A helical surface that mixes hydrophobic and charged side chains poses a chemical problem: a binder has to cover the nonpolar patches without stranding the nearby charges away from water or a partner. The site on this GatB/YqeY domain-containing protein from Planctomycetota is such a surface, with leucine, methionine, isoleucine and tyrosine set among lysine, arginine and glutamate. The binder is a 68-residue minibinder built from two helices.

Target sequence: MNLKDRITEDLKTAMKAQDKLRTSVLRMMLADVKIADTSGKPKDQIDYTEVVRGYYKKLKKTCEEYERLHLPEKVKELDREIAIVEEYLPEQLSDDEIKKIVSEVIESNKFTAKEMGAAMKLIMSKHGSVLDGKKVQMYLREKLGS

Starting binder sequence: SNLTPAEREFNAGILQAFINRYLDERDEIVQHYEARGELDSPAAKEALRKLFEKFMEVLPRVLFADNQ

Predicted structure:
Amino acid sequence: MNLKDRITEDLKTAMKAQDKLRTSVLRMMLADVKIADTSGKPKDQIDYTEVVRGYYKKLKKTCEEYERLHLPEKVKELDREIAIVEEYLPEQLSDDEIKKIVSEVIESNKFTAKEMGAAMKLIMSKHGSVLDGKKVQMYLREKLGS
Amino acid sequence: SNLTPAEREFNAGILQAFINRYLDERDEIVQHYEARGELDSPAAKEALRKLFEKFMEVLPRVLFADNQ
Repeated sequence: MNLKDRITEDLKTAMKAQDKLRTSVLRMMLADVKIADTSGKPKDQIDYTEVVRGYYKKLKKTCEEYERLHLPEKVKELDREIAIVEEYLPEQLSDDEIKKIVSEVIESNKFTAKEMGAAMKLIMSKHGSVLDGKKVQMYLREKLGS
Repeated sequence: SNLTPAEREFNAGILQAFINRYLDERDEIVQHYEARGELDSPAAKEALRKLFEKFMEVLPRVLFADNQ
């Protein structure tokens, strides 16, 4: 079952269960899917995971804005929505797995603190879909910029 | 070609979510510029115009997505 079909079936289930939050989130995701389906690309070339990731990133950005504005109840609401979207994305690598990748790239390429941007670019080019970019940058700073 | 009442309800919910997203994004832009005292500025007007134009460009794609 592809991701679009899974989201579609889960929406039907959420509607029958009267799960208002899950229904709302899945409807938003399917709106983005419909937009992607009409993009002009052949449907077998549409990456539905990246469609969902785009929505996830938008929610994370809005959440960061509410944090900056000190609106904790809105942050709590948005975190619940984000958690639902995360169910449809590949698991991110753990902190230990990220640290290992960062260390291996630095050691293999002999990156220095002056080359932090190049290191970041290389790491994200190889593993970007499963890495939290903020954590990668944090560990690069720990390893290179003490 | 012909949708059942359940299929029409399903699609209508998705359309409503798309419309609600536009309204929320519009409200975010308004709040941003109101907080700065710049709601009547050229920048605020341009931001709202661009959002509306994008919404109107995309709306038919949500309305008339292939009924596969």

All structures and outcomes here are computed, so they are plausible predictions that no measurement has checked. Each variant is made from the best design so far, called the template, and is compared with it.

## Variant 1: Arg21Ala

With Arg21Ala, the binder likely ranks far below the template. In the starting design, Arg21 on the binder's first helix lies against target Met28, hydrogen bonds to that residue's backbone and forms a salt bridge with target Asp32. Alanine is too short and has no polar group to do this work, and the variant finds no reliable placement on the target. Any relief from removing a positive charge near target Lys58 seems small beside the loss.

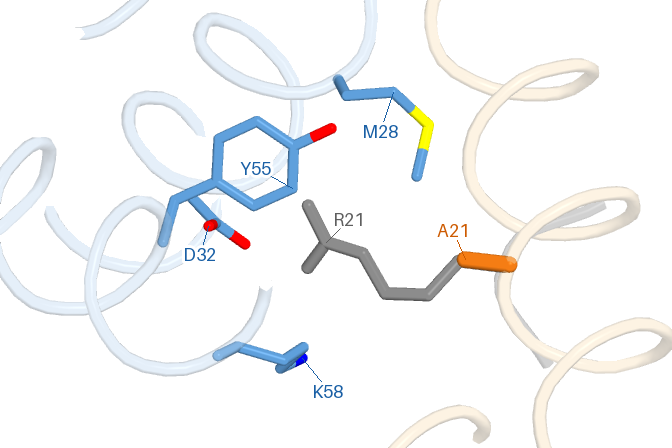
Arg21Ala overlaid on the template's pose, with the old side chain in gray, the new one in orange and target Met28, Asp32, Tyr55 and Lys58 in blue. These views use one predicted model apiece and draw its polar contacts as dashes; the description keeps to bonds found in a majority of the models.

## Variant 2: Val58Ile + Asp66Ser

If Val58Ile + Asp66Ser is tested, it should come out far behind the template. Both positions are on the binder's second helix, where Val58 touches target Ile35 and Asp66 pairs with target Lys43. Isoleucine adds bulk at the hydrophobic contact, serine removes the charge needed for the salt bridge, and the modelled complex becomes uncertain. Either mutation, or both, could be responsible.

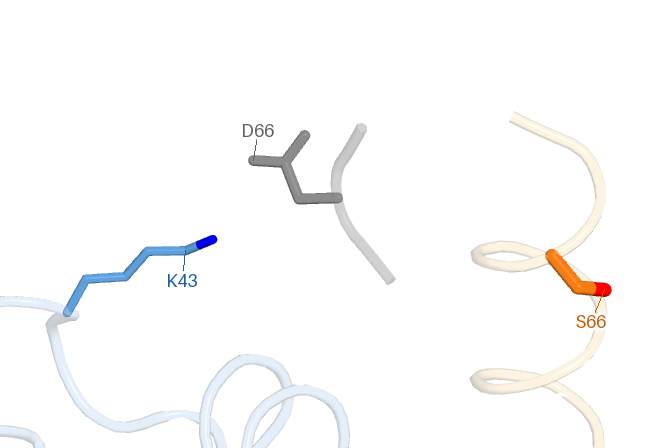
Asp66Ser overlaid on the template's pose, with target Lys43.

## Variant 3: Ile14Gln + Val62Trp

Predicted binding by the Ile14Gln + Val62Trp variant trails that of the template by a wide margin. Binder Ile14, on the first helix, nestles among target Leu30, Ala31 and Lys34, while binder Val62, on the second, meets target Ile35. The variant has no dependable pose. Glutamine may put an amide where it lacks hydrogen-bond partners, and tryptophan may be too large for the space, but the two effects cannot be separated.

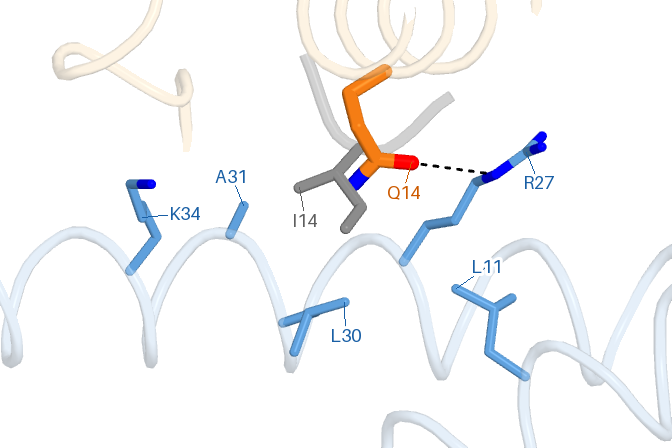
Ile14Gln with target Leu11, Arg27, Leu30, Ala31 and Lys34.

## Variant 4: Ala17Trp

In the prediction, the Ala17Trp variant looks like a much worse binder than the template. The methyl group of Ala17, on the binder's first helix, rests against target Arg27 and Met28. When so short a side chain already reaches the target, there is often little room for more. The indole ring probably holds the helices apart, which would explain why no convincing complex emerges.

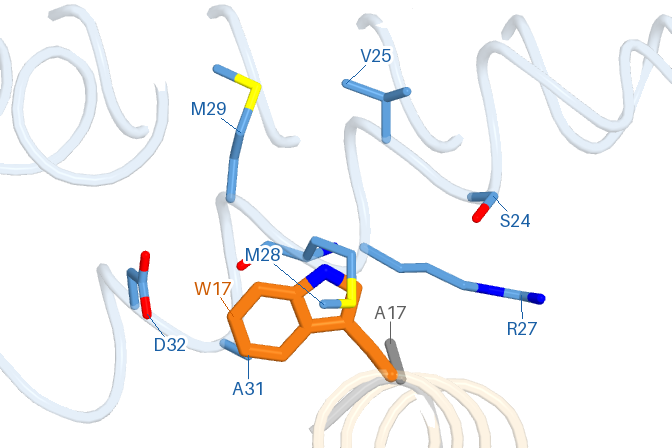
Ala17Trp overlaid on the template's pose, with target residues including Ser24, Arg27, Met28 and Ala31.

## Variant 5: Ala43Glu

For the Ala43Glu variant, predicted affinity stays about level with that of the template. Position 43 lies on the binder's second helix, and neither alanine nor glutamate makes a lasting contact with the target from there. The new charge presumably stays in water. The mutation is not kept.

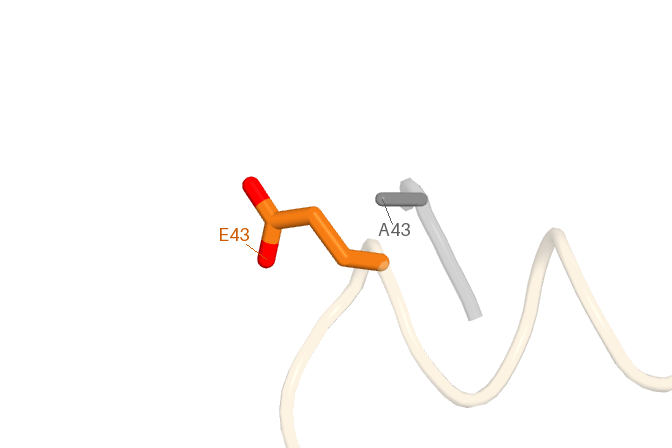
Ala43Glu, with no target residue close enough to be drawn.

## Variant 6: Arg61Tyr

With Arg61Tyr, the binder likely ranks below the template. Arg61, on the binder's second helix, lies along target Ile35 and Thr38, donating hydrogen bonds to Thr38 and to the backbone of Ile35. With tyrosine there, the binder's placement is uncertain. A rigid ring probably cannot follow the path of a long, flexible side chain with a polar tip.

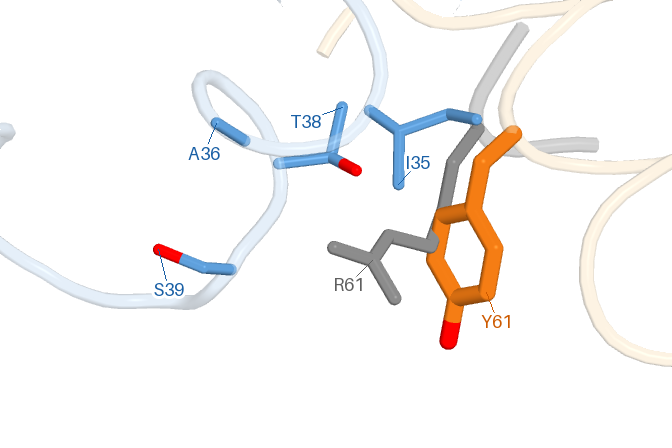
Arg61Tyr with target Ile35, Ala36, Thr38 and Ser39.

## Variant 7: Val62Leu

If Val62Leu is tested, it should come out far ahead of the template. Valine at this second-helix position touches target Ile35, whereas leucine, one carbon longer, reaches target Ala31 and Lys34. The whole binder also shifts. Its Asn11 gains a hydrogen bond to target Lys34, its Ile14 meets target Arg27 and its Phe18 meets target Met28. In exchange, binder Phe10 leaves target Lys12 and Met15, and binder Ala17 leaves target Met28.

Leucine seems to fill the space against the target helix better, although the benefit may come partly from the new seating. This variant becomes the template.

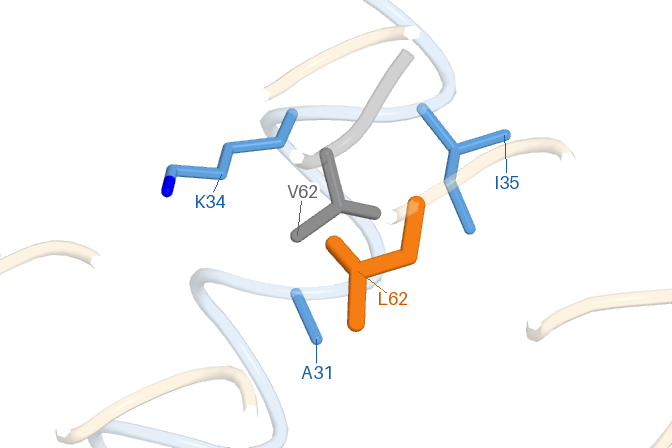
Val62Leu with target Ala31, Lys34 and Ile35.

## Variant 8: Arg21Trp

Computed binding by the Arg21Trp variant falls far short of the template's. In the shifted pose, binder Arg21 still lies against target Met28, but its salt bridge is now with target Glu81. Tryptophan offers ample nonpolar surface and no charge, and it yields no trustworthy pose. Since both a small and a large neutral replacement fare badly, this position probably depends on arginine's combination of reach and positive charge.

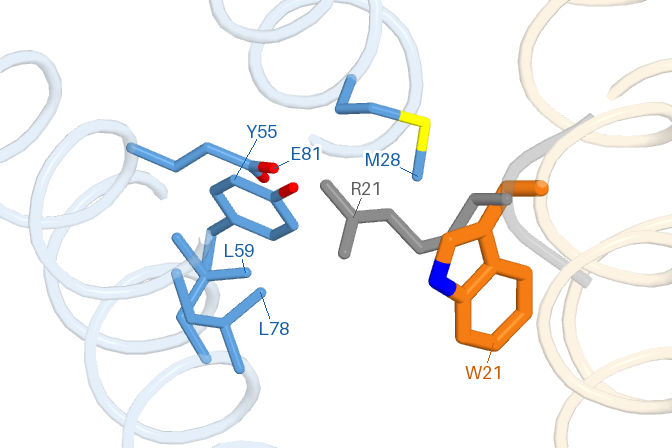
Arg21Trp overlaid on the template's pose, with target Met28, Tyr55, Leu59, Leu78 and Glu81.

## Variant 9: Gly13Arg + Leu62Val

As modelled, the Gly13Arg + Leu62Val variant looks like a far weaker binder than the template. Gly13, on the binder's first helix, only grazes target Arg27, while binder Leu62 sits against target Ala31 and Lys34. The variant has no well-defined position on the target. Restoring valine undoes the large gain of Val62Leu, which could be explanation enough. An arginine near target Arg27 might add crowding and repulsion, but its own effect is unclear.

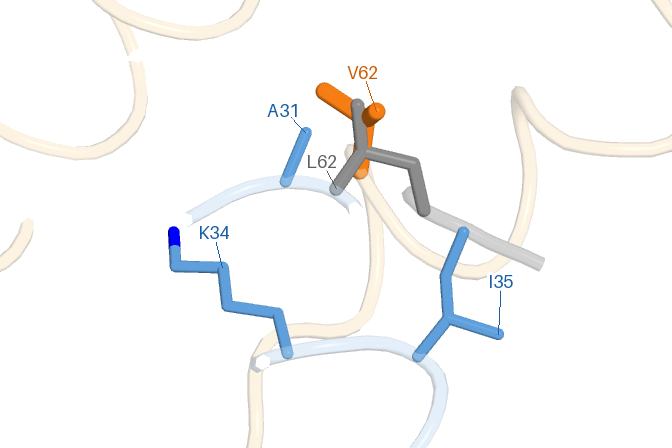
Leu62Val overlaid on the template's pose, with target Ala31, Lys34 and Ile35.

## Variant 10: Glu28Tyr + His32Phe

For the Glu28Tyr + His32Phe variant, expected affinity falls relative to the template. Both residues lie late in the binder's first helix. Glu28 touches target Tyr66 and forms a salt bridge with target Lys74; the tyrosine instead lies against target Glu65, Tyr66 and Leu69 and hydrogen bonds to Glu65. Phenylalanine keeps the contact of binder His32 with target Leu69 but cannot make its hydrogen bond to that residue's backbone.

Elsewhere, binder Phe10 and Ala17 recover their earlier contacts, but binder Phe18, Arg21 and Arg61 lose target Met28, Glu81 and Ile35, respectively. The aromatic pair may gain local contact at the expense of the wider fit, and neither mutation can be blamed alone.

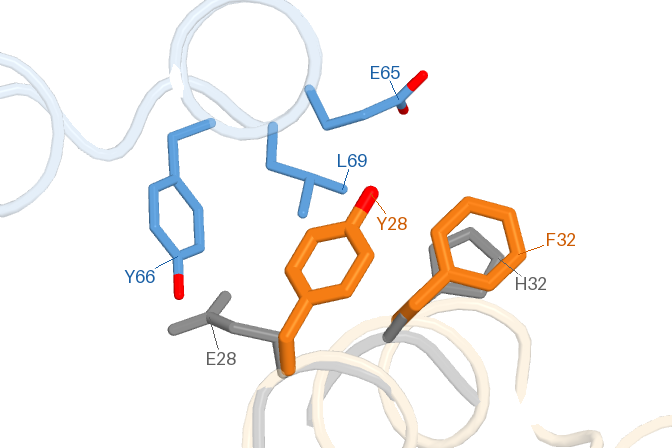
Glu28Tyr + His32Phe, with the template overlaid on the variant's pose beside target Glu65, Tyr66 and Leu69.

## Variant 11: Arg61Tyr

With Arg61Tyr, now made alongside Leu62, the binder likely ranks far below the template. Binder Arg61 rests on target Ile35 in this pose, without its earlier hydrogen bonds, yet tyrosine again leaves the complex poorly defined. Those bonds therefore cannot be the whole explanation. Arginine's flexibility or its charge may matter in both settings.

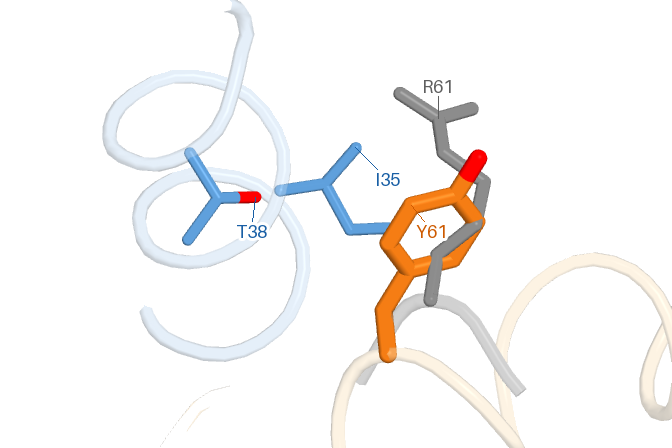
Arg61Tyr with target Ile35 and Thr38.

## Variant 12: Arg61Phe

If Arg61Phe is tested, it should finish far behind the template. Phenylalanine might seem a natural partner for target Ile35, which binder Arg61 touches, but no credible pose results. Because phenylalanine is tyrosine without the hydroxyl, the comparison points to something the two share, such as a bulky ring or the absence of positive charge.

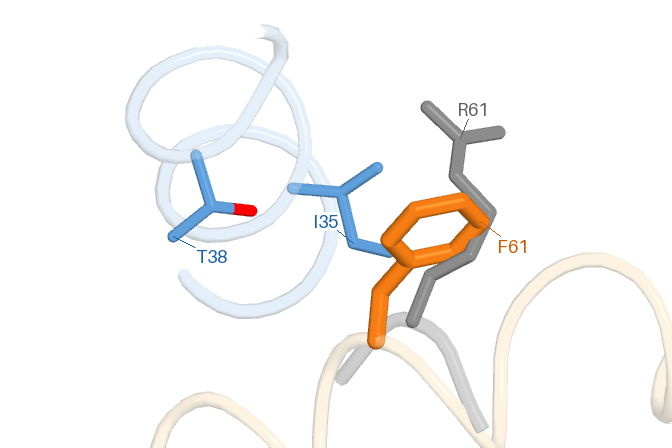
Arg61Phe with target Ile35 and Thr38.

## Variant 13: Ile14Glu + Glu25Asp

Predicted binding by the Ile14Glu + Glu25Asp variant lags far behind that of the template. On the binder's first helix, Ile14 is surrounded by target Arg27, Leu30, Ala31 and Lys34, whereas Glu25 merely brushes target Thr62 and Tyr66. The variant cannot be placed reliably. Burying a carboxylate at position 14 is a plausible cause, since the neighboring arginine and lysine may offer mainly their hydrocarbon stems. Still, both polar replacements of Ile14 come with a second mutation, so this remains an inference.

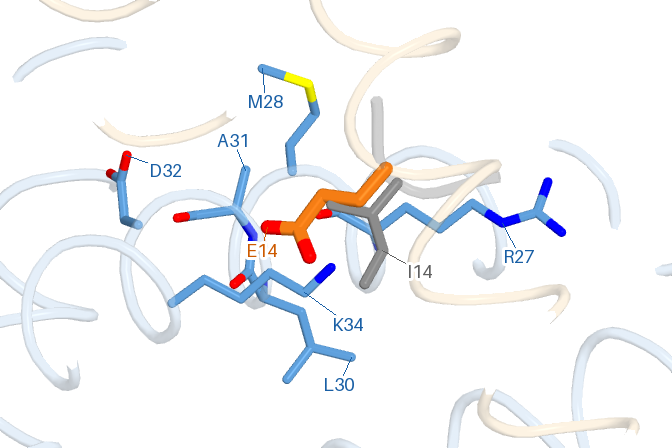
Ile14Glu overlaid on the template's pose, with target residues including Arg27, Leu30, Ala31 and Lys34.

## Variant 14: Glu28Ala

In the prediction, the Glu28Ala variant looks like a better binder than the template. Alanine gives up the salt bridge to target Lys74 but stays in contact with that residue and with target Tyr66. Its neighbors on the first helix make new contacts: binder Asp27 takes over the pairing with Lys74, binder Glu25 settles on target Thr62 and binder Gln31 reaches target Leu71. A smaller side chain probably lets this stretch sit closer, so losing a salt bridge need not be costly when a neighbor can supply it. Glu28Ala joins Val62Leu in the template.

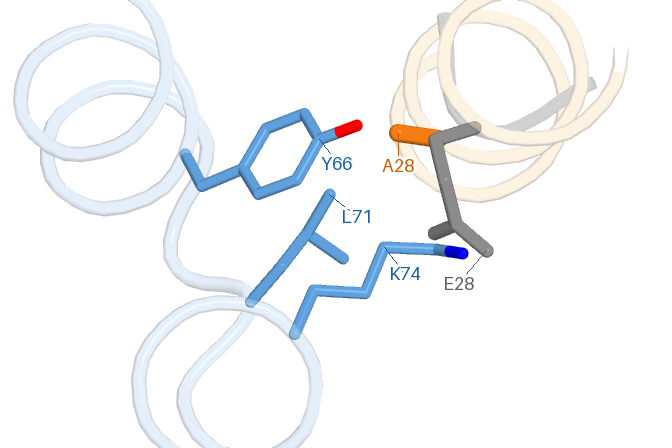
Glu28Ala with target Tyr66, Leu71 and Lys74.

## Variant 15: Asn11Gly

For the Asn11Gly variant, computed affinity drops relative to the template. Asn11, on the binder's first helix, hydrogen bonds to target Lys34, which glycine scarcely reaches. The missing bond is a likely cause, and glycine's tendency to loosen helices may contribute.

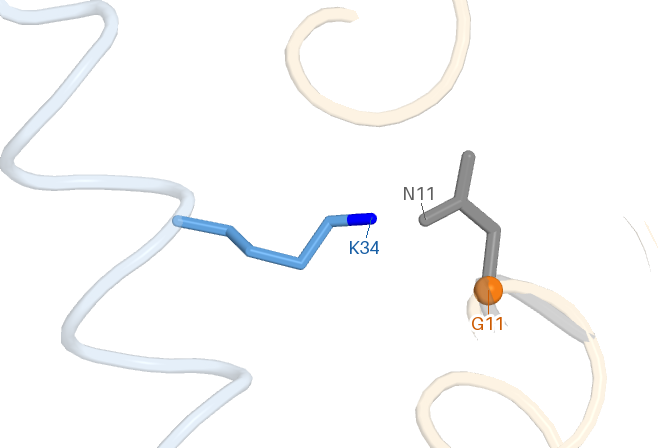
Asn11Gly with target Lys34.

## Variant 16: Arg61Lys + Asp66Leu

With Arg61Lys + Asp66Leu, the binder likely ranks above the template. Lysine preserves the contact with target Ile35 and, unlike the aromatic replacements, remains flexible and positive. At binder position 66, leucine trades a salt bridge with target Lys34 for nonpolar contact with the same residue. Nearby on the second helix, binder Phe64 gains target Thr38 and binder Ala65 gains target Ile35. On the first helix, binder Phe10 leaves target Thr8 and binder Asn11 loses its hydrogen bond to target Lys34.

Closer packing at the end of the second helix appears to outweigh these losses, though the credit belongs to the pair. Both mutations enter the template.

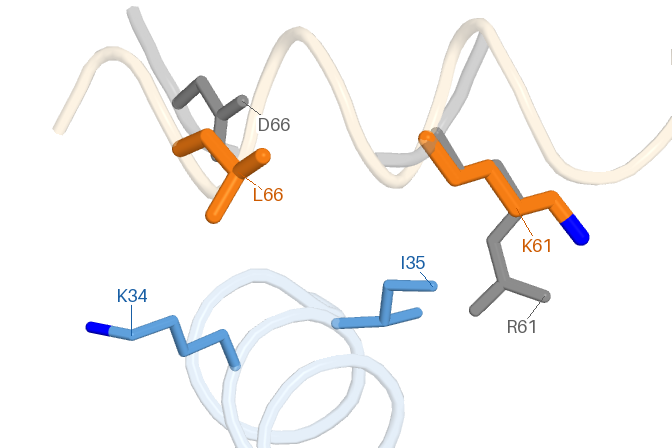
Arg61Lys + Asp66Leu with target Lys34 and Ile35.

## Variant 17: Lys54Asn

If Lys54Asn is tested, it should come out roughly level with the template. Lys54, on the binder's second helix, only skims target Thr62, and asparagine makes no persistent contact, so there seems little to lose locally. The salt bridge between binder Asp27 and target Lys74 also disappears, without evident cost. The template stays as it is.

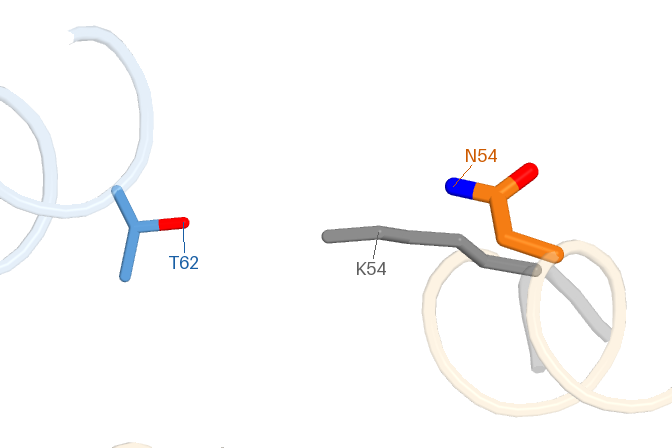
Lys54Asn with target Thr62.

## Variant 18: His32Val + Val58Met

Modelled binding by the His32Val + Val58Met variant resembles that of the template. Valine at binder position 32 loses the hydrogen bond to the backbone of target Leu69 but touches both Leu69 and target Leu71. Methionine at binder position 58 turns a glancing contact with target Ile35 into a fuller one. Meanwhile, binder Asp24 loses its hydrogen bond to target Tyr66, and binder Asp27 its salt bridge to target Lys74. Nonpolar gains may offset polar losses, and neither mutation is carried forward.

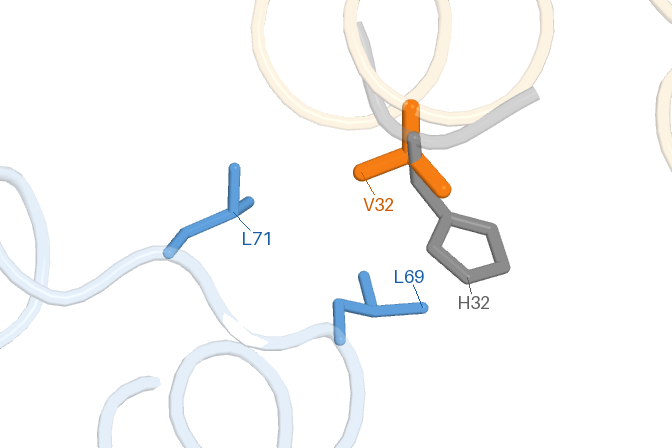
His32Val with target Leu69 and Leu71.

## Variant 19: Asp27Asn

As computed, the Asp27Asn variant looks like neither a better nor a worse binder than the template. Asparagine keeps the shape of this first-helix residue but removes its charge, reducing the salt bridge with target Lys74 to a faint contact. That pairing seems to contribute little, perhaps because water competes for it or because binder Asp24 also pairs with Lys74 in the template. The mutation is not adopted.

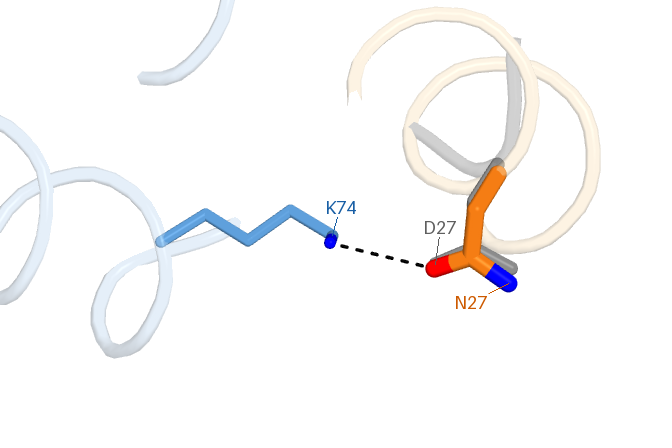
Asp27Asn with target Lys74.

## What this target wants from a binder

The best design overall is variant 16, which carries Glu28Ala + Arg61Lys + Val62Leu + Asp66Leu. It has a confidently modelled interface and is predicted to bind far better than the start.

Final binder sequence: SNLTPAEREFNAGILQAFINRYLDERDAIVQHYEARGELDSPAAKEALRKLFEKFMEVLPKLLFALNQ

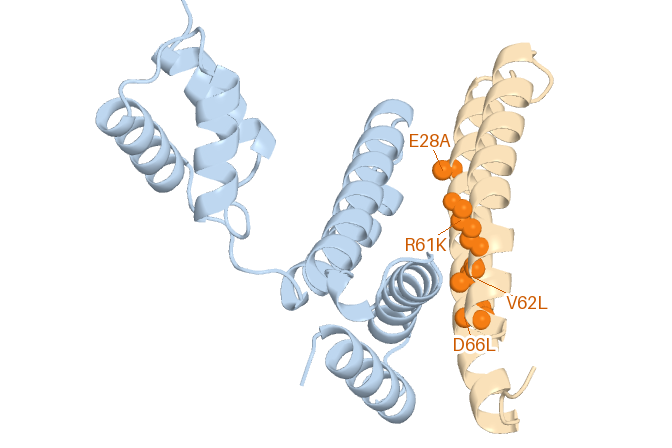
The whole final complex, with the target in pale blue, the binder in pale orange and the side chains that differ from the start as orange spheres.

The predictions favor a closely fitted nonpolar face against the target helix that runs through Arg27 to Thr38. On the binder's first helix, Phe10, Ile14, a small Ala17 and Phe18 supply it, with Arg21 lying across target Met28 and pairing with target Glu81. Farther along, they favor alanine at binder position 28, against target Tyr66 and Lys74, while binder Asp24 and His32 provide polar contacts. On the second helix, leucine at position 62 gives the clearest single gain, and a flexible, positive residue at 61 together with leucine at 66 suits target Ile35 and Lys34.

The predictions argue against bulk at binder position 17, aromatic rings at 61, neutral replacements for Arg21 and glycine at 11. Less certainly, because the evidence comes from paired mutations, they disfavor polar residues at 14 and an aromatic pair at 28 and 32. Binder positions 27, 43 and 54 tolerate the changes tried, which suggests that charge at or beyond the edge of the interface matters less than side-chain size and shape at its center.